Designing a nanobody against a Paenibacillus DUF4183 protein

The surface this binder covers is a patch of beta strands and neighbouring loops, rich in aliphatic and aromatic side chains, on a DUF4183 domain-containing protein from Paenibacillus. The binder is a 126-residue nanobody.

Target sequence: MRLKRKKRIRKTKHSGSLRILQAKTAVFVTFSDGIRRIYRNRDQDPSYGRVRIPDPRTVSYMNLFVNAVLQPSSVYRVSRGKLRLRSPELPEKGVPIMLQFVTILGKHSRGCRGRKTATTCRSPHKVR

Starting binder: QVQLVESGGGLVQAGGSLRLSCAASGLTFSRIVMAWFRRAPGKEREFVAAIDWIGGTTYYADSVKGRFTISRDHAKNTVSLQMNSLRPEDTAVYYCAATQFFLELVLRNYKFYAYWGQGTRVTVSA

Computed backbone of the complex, before any changes:
């Protein structure tokens, strides 16, 4: 009776195994002028890519980095095509502002192979 | 909190070699890039090399490619820079730095690194 429970728990741990999900990342990069709180798609530095700021509801989460420091969500707002800084102090001129968008790709074992409804397999793809 | 400490600097003749080491503490081992930058007198910090801490992908400045090798040791929480075929223009203070960003163009710009060591001096005499 002293050790009887250990064997069942250890053998059935299969149901708790983790699966690593894929993530799609895009990054909007700009530099502060020391004055502005509002940044739009055209303010992006093209040497770091051409990312349009998405509607926040279309991504899994976002991170804002100012001067390479992660910012709490309470100090900024994002809408499609727009970033607004709400922090008490503005970033100094020349400070990098980096808005990262992460989309976690959903259940990769949805059983698309052999399924009858192609729309289910194309949910992240959108049927057009 | 986060601490980065460099060692291994010194005086060396042109054509010689040095190995720099950076001891890291307080960093998470996921989602970080470790890098070396250098600063010659009167100049801004210049990118030298970077390594993705987990994945092991390496990046080099064109001026050091083929001569310098960046590596990491997970057990010792260190990043090293092996510098071979040293030239007088490699003379600088070398800094270890860390960032959470993985975009290659960002990795080469010192302004995107939040954590820095105090530096170790390398002097290459003619």
């Amino acid at each position: 009776m002293r050790l009887k429970r250990k064997k069942r728990i250890r053998k059935t741990k299969h149901s708790g195994s983790l699966r690593i999900l894929q993530a799609k990342t895009a990054v909007f990069v700009t530099f502060s002028d020391g004055i502005r709180r509002i940044y739009r798609n055209r303010d992006q530095d093209p040497s770091y890519g051409r990312v349009r700021i998405p509607d926040p509801r279309t991504v899994s989460y976002m991170n804002l980095f100012v001067n390479a420091v992660l910012q709490p969500s309470s100090v900024y707002r994002v809408s499609r095509g727009k970033l607004r800084l709400r922090s008490p102090e503005l970033p100094e001129k020349g400070v990098p502002i980096m808005l990262q968008f992460v989309t976690i790709l959903g259940k990769h074992s949805r059983g698309c192979r052999g399924r009858k409804t192609a729309t289910t397999c194309r949910s992240p793809h959108k049927v057009r | 909190q986060v601490q980065l400490v460099e060692s291994g600097g010194g005086l060396v003749q042109a054509g010689g070699s040095l190995r720099l080491s950076c001891a890291a503490s307080g960093l998470t081992f996921s989602r970080i890039v470790m890098a070396w930058f250098r600063r010659a007198p009167g100049k801004e910090r210049e990118f030298v090399a970077a390594i993705d801490w987990i994945g092991g992908t390496t990046y080099y400045a064109d001026s050091v490619k083929g001569r310098f090798t960046i590596s990491r040791d997970h057990a010792k929480n260190t990043v090293s820079l092996q510098m071979n075929s040293l030239r007088p223009e490699d003379t600088a203070v070398y800094y270890c730095a860390a960032t959470q960003f993985f975009l290659e163009l960002v990795l080469r710009n010192y302004k995107f690194y939040a954590y820095w060591g105090q530096g170790t001096r390398v002097t290459v005499s003619a």

Numbering runs sequentially along each chain and follows no antibody scheme. At the start, the binder meets the target through its CDR3 loop, with binder F101 against target F65 and M98, and binder L105, V106, N109 and F112 around target Y48. Every structure and outcome here is computed, and none is measured. Each step is compared with the parent sequence, the best design up to that point.

1. How do F101N, L105F and V106I alter the way the binder recognises the target? Prediction: Recognition is about the same. Binder N101 keeps target M98 but loses F65, while binder F105 and I106 leave target Y48 for V27 and M98, respectively. Binder Q100 picks up target F65 and L70, and binder L103 reaches target T25, which may offset these losses and others at binder K111 and F112. The parent sequence stays.

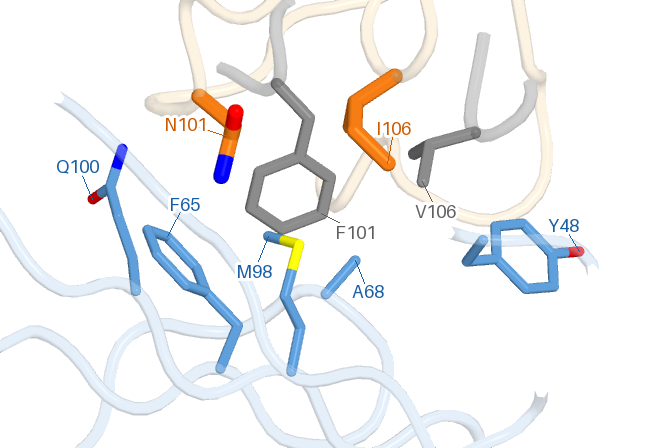
F101N and V106I are shown near target Y48, F65 and M98, with old side chains gray, new ones orange and target residues blue. Here and below, any dashes link polar atoms that lie close in one sampled model; the text counts only contacts that most of the models share.

2. What do L105Y, K111T and F112Y do to binding? Prediction: They impair it severely and are discarded. In the parent sequence, binder L105 rests on target Y48, binder K111 on target P96, and binder F112 among target V29, F31, Y48, P96 and M98. The variant cannot be placed reliably. A hydroxyl at position 112 may suit that greasy patch poorly, but any of the substitutions could be responsible.

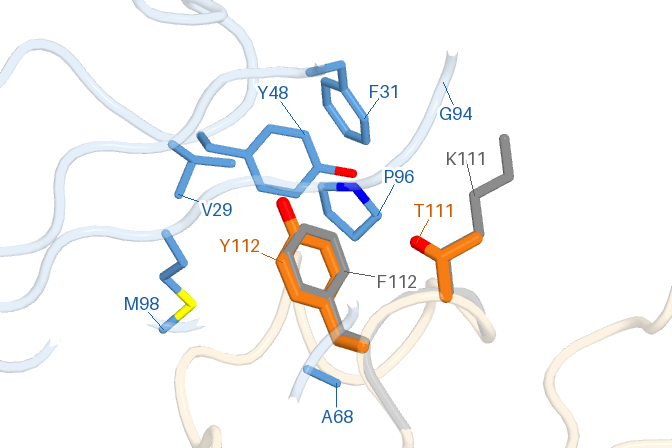
F112Y and K111T are shown with target V29, F31, Y48, P96 and M98.

3. Is binding preserved, improved or reduced following L103E? Prediction: Preserved. Binder L103 only grazes target Y48, whereas the glutamate lies against target V27. Meanwhile binder K111 loses target P96, so the changes may cancel. The position appears to accept a charge, but the parent sequence stands.

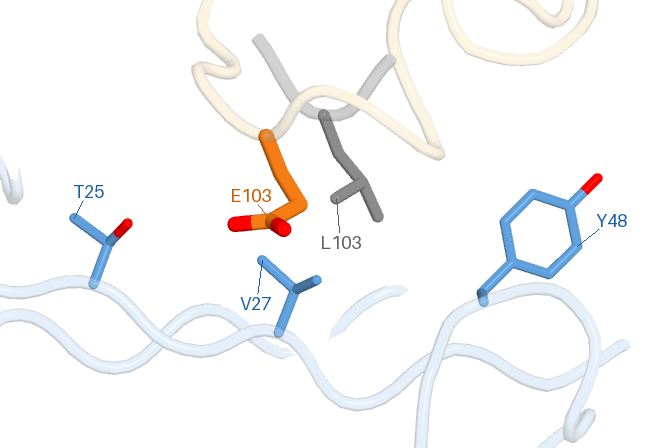
L103E is shown with target T25, V27 and Y48.

4. In which direction does L105W push binding? Prediction: Steeply downward. The binder's leucine sits against target Y48, and with tryptophan no dependable complex emerges. Phenylalanine is tolerated alongside other substitutions in step 1, so the larger indole may exceed the available room. Leucine stays.

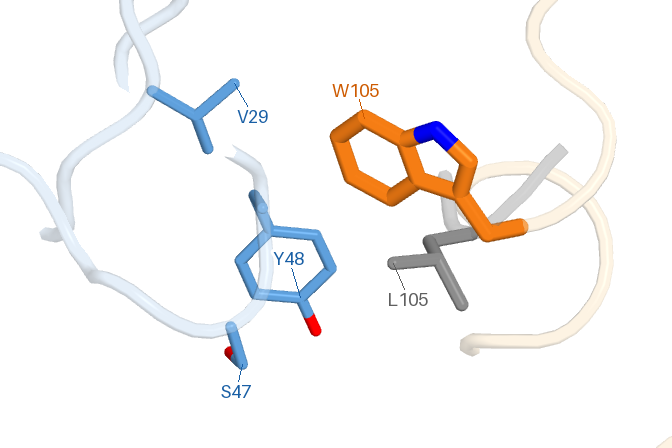
L105W is shown with target V29, S47 and Y48.

5. Would you expect Y113M to push affinity up or down? Prediction: Far down, so tyrosine stays. Binder Y113 only brushes target A68, yet the methionine variant has no reliable placement. So slight a contact does not explain the loss.

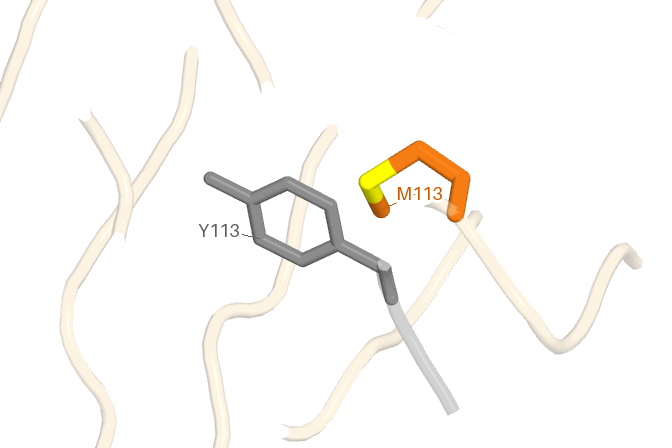
Y113M is shown with no target residue close enough to be drawn.

6. Would L103I, L105Y and K111E compromise the binder's hold on the target? Prediction: Yes, badly, and none is kept. Binder L103 and L105 border target Y48 and binder K111 lies on target P96, but the variant's contacts are uncertain. L105Y also appears in step 2, which, together with L105W, casts suspicion on side chains larger than phenylalanine here. The tyrosine's own effect is not isolated.

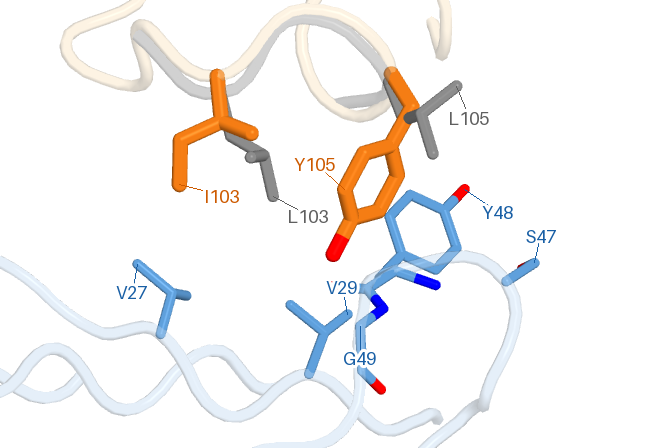
L105Y and L103I are shown with target V27, V29 and Y48.

7. How do F102D, L103E and V106M alter recognition of the target? Prediction: Recognition improves, and all three enter the parent sequence. Binder V106 touches target Y48, whereas the longer methionine also reaches target V27 and M98 as the binder shifts. Neither new acid makes a steady contact. The wider nonpolar contact is a plausible cause, though V106M is not tested alone.

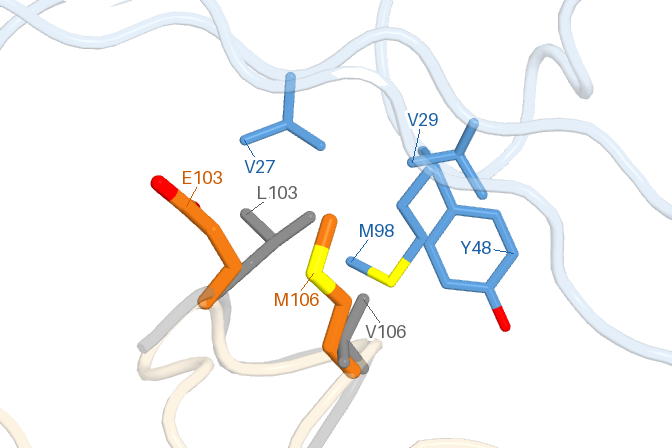
V106M and L103E are shown with target V27, V29, Y48 and M98.

8. What does F112M do to binding? Prediction: It impairs binding. The binder moves, and its methionine retains target Y48, P96 and M98 but gives up V29 and F31. A flat, nonpolar ring probably spans this patch better than a flexible chain does, and phenylalanine is retained.

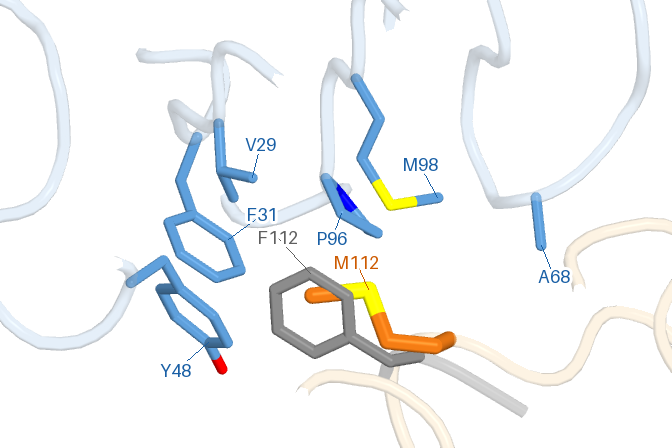
F112M is shown with target V29, F31, Y48, P96 and M98.

9. Following Y113D, is binding preserved, improved or reduced? Prediction: Greatly reduced, and the substitution is dropped. Binder Y113 still has only a glancing contact with target A68, and the aspartate variant yields no trustworthy complex. The tyrosine may support the shape of CDR3, although the contacts cannot show this.

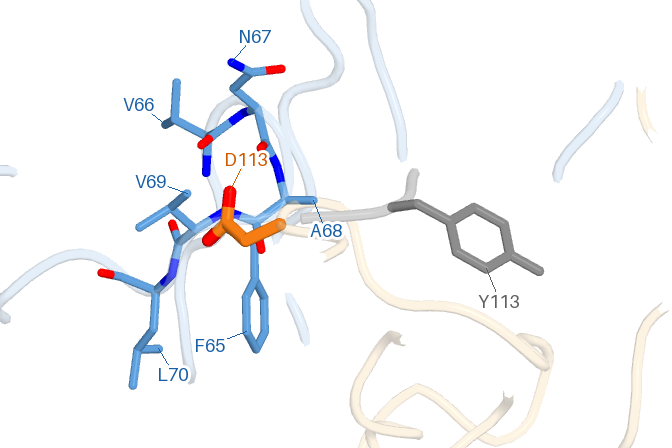
Y113D is shown with the target stretch from F65 to L70.

10. In which direction does F101I push binding? Prediction: Strongly upward, and I101 joins the parent sequence. Isoleucine meets the same target residues as the parent's phenylalanine, F65, A68 and M98, but the binder settles differently. Binder E103 now lies on target V27 and hydrogen-bonds to target Q100, while binder F112 loses target F31 and M98. The smaller, branched side chain probably lets the loop seat better while keeping this site hydrophobic.

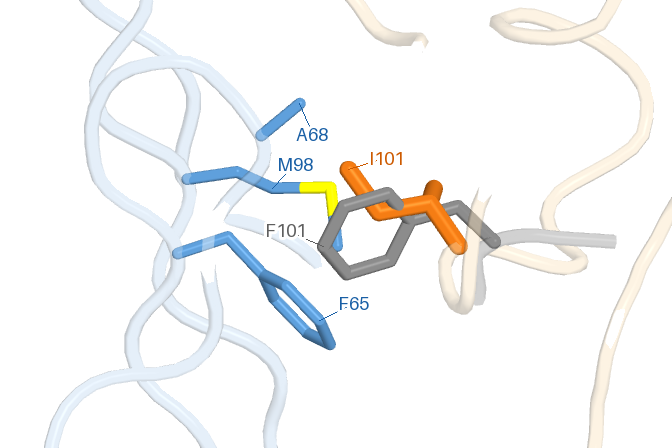
F101I is shown with target F65, A68 and M98.

11. Do you think K111R moves affinity up or down? Prediction: Neither, it seems. Binder K111 skims target F31, A68, G94 and P96, while arginine donates a hydrogen bond to the backbone of target G94. That bond may only repay the cost of displacing water. The parent sequence is unchanged.

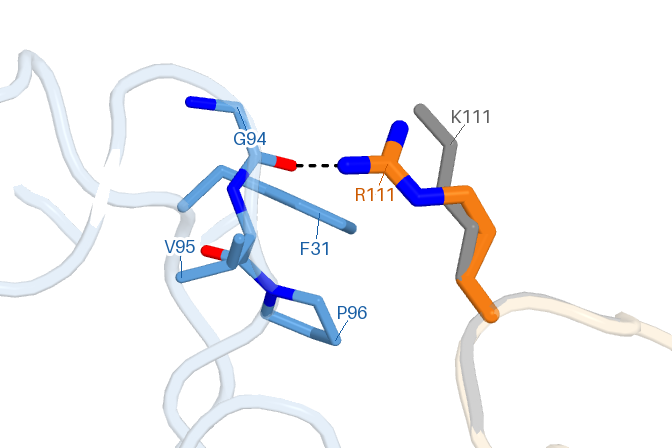
K111R is shown with target F31, G94, V95 and P96.

12. Would D102S, E103L and F112Q compromise the binder's hold? Prediction: Yes, severely, and they are set aside. Binder E103 contacts target V27 and M98 and hydrogen-bonds to target Q100, while binder F112 covers target V29, Y48 and P96. The variant has no clear bound position. Leucine's side chain cannot hydrogen-bond and glutamine brings polarity to a nonpolar patch, so there is more than one plausible cause.

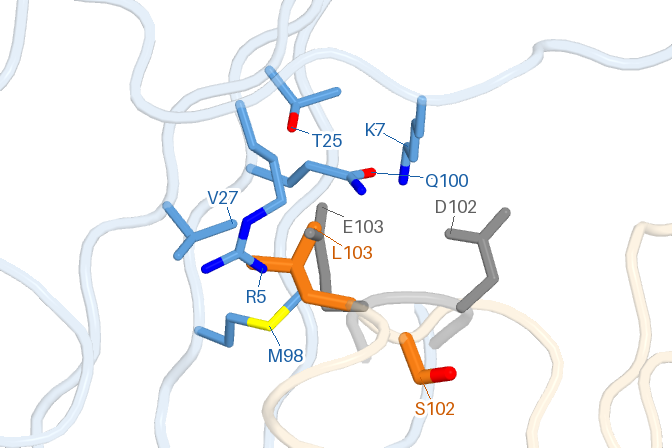
E103L and D102S are shown with target R5, K7, V27, M98 and Q100.

13. How do S30W, Y113W and A114W alter recognition? Prediction: It worsens sharply, and the parent sequence stays. Binder S30, in CDR1, has no lasting target contact, while binder Y113 grazes target A68 and binder A114 sits against it. Where the tryptophans would lie is unresolved. Crowding near target A68 is possible, but losing the tyrosine may be enough.

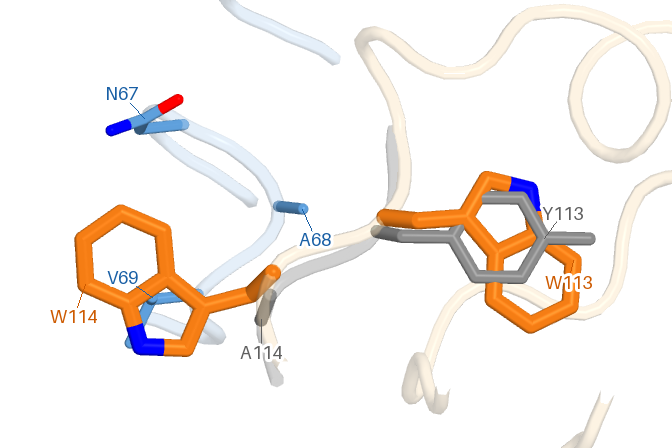
A114W and Y113W are shown with target N67, A68 and V69.

14. What do R31K, E103R and F112Y do to binding? Prediction: They impair it greatly and are not carried forward. Binder R31 has no steady partner, E103R reverses the charge beside target Q100, and F112Y adds a hydroxyl near target V29, Y48 and P96. No reliable complex shows the new contacts. F112Y accompanies a large loss in step 2 as well, but neither step isolates it.

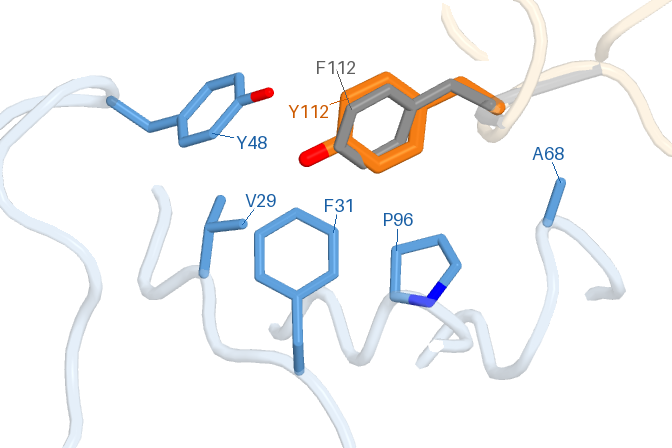
F112Y is shown with target V29, F31, Y48 and P96.

15. Is binding preserved, improved or reduced following L105I, M106V and K111R? Prediction: Improved, and all three pass into the parent sequence. Binder position 105 goes from grazing target Y48 to resting on both Y48 and L3. Binder V106 keeps target Y48 and M98 but releases V27, and binder R111 settles on target P96, which lysine only skims. Binder E103 also gains a hydrogen bond to target T25, and binder F112 regains target F31. Since K111R alone is neutral, the gain probably needs at least one of its companions.

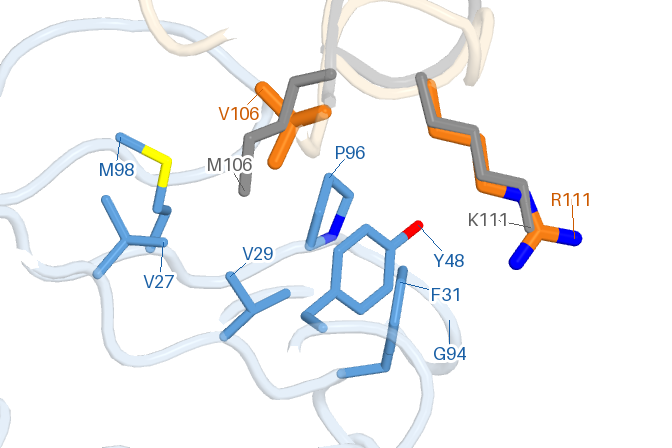
M106V and K111R are shown with target V27, Y48, P96 and M98.

16. In which direction does F29S push binding? Prediction: Nowhere; it stays about level. Neither side chain at this CDR1 position of the binder keeps in touch with the target, which probably explains the indifference. The parent sequence keeps phenylalanine.

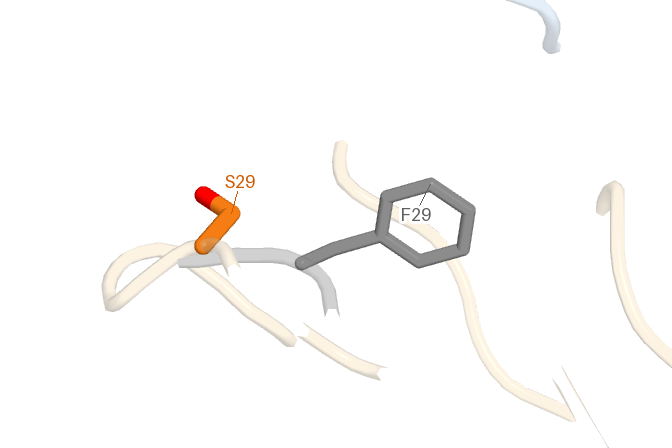
F29S is shown with no target residue near enough to be drawn.

17. In your view, does Y113S push affinity up or down? Prediction: Down, by a large margin, so tyrosine remains. Binder Y113 hardly reaches target A68, yet the serine variant cannot be positioned with confidence. Nonpolar, acidic and small polar replacements all fare badly, suggesting a structural role that the target contacts do not reveal.

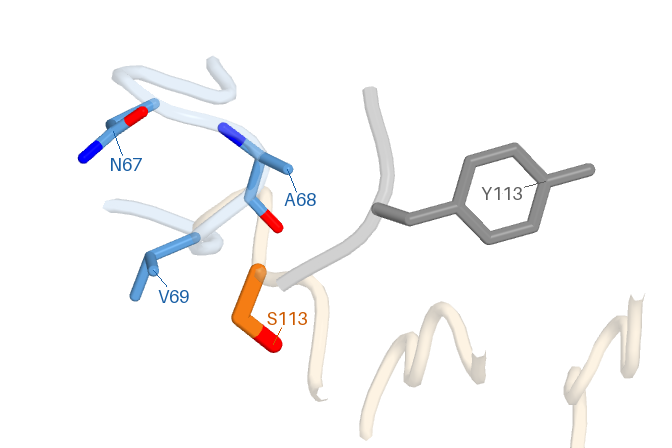
Y113S is shown with target N67, A68 and V69.

The best design overall comes from step 15 and is predicted to bind far better than the start. It carries F101I, F102D, L103E, L105I and K111R, with position 106 back at valine.

Final binder: QVQLVESGGGLVQAGGSLRLSCAASGLTFSRIVMAWFRRAPGKEREFVAAIDWIGGTTYYADSVKGRFTISRDHAKNTVSLQMNSLRPEDTAVYYCAATQIDEEIVLRNYRFYAYWGQGTRVTVSA

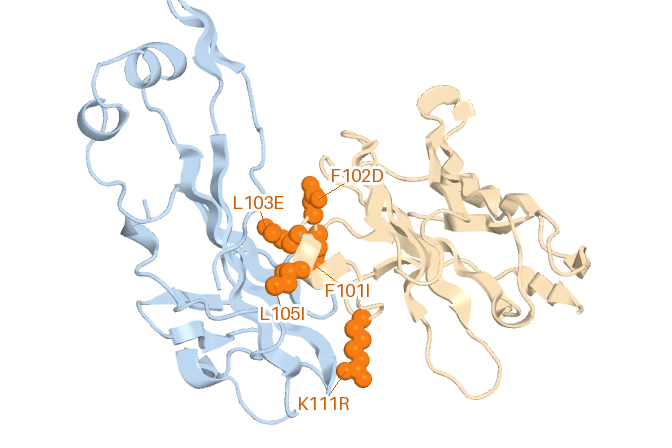
The final complex is shown with the target pale blue, the binder pale orange and the side chains that differ from the start as orange spheres.

For this target, the predictions favor a CDR3 with a compact hydrophobic centre. The clearest single gain is isoleucine at binder position 101, against target F65, A68 and M98. Aliphatic side chains at binder positions 105 and 106 suit target Y48, which also hydrogen-bonds to binder N109. Phenylalanine is favored at binder position 112, over target V29, F31, Y48 and P96. Lysine or arginine serves at binder position 111, and the small binder A114 fits against target A68.

They also favor an acidic edge beside that centre. In the confidently modelled final complex, binder D102 forms a salt bridge with target R5, while binder E103 pairs with target K7 and hydrogen-bonds to target T25 and Q100. Neither acid is shown to help alone, and binder R31 leaves a like charge near target K7.

The predictions argue against tryptophan at binder position 105, methionine at 112, and replacing binder Y113 despite its slight contact. Tyrosine at 105 or 112, and loss of E103 once it engages the target, also look risky, though that evidence comes only from combined substitutions.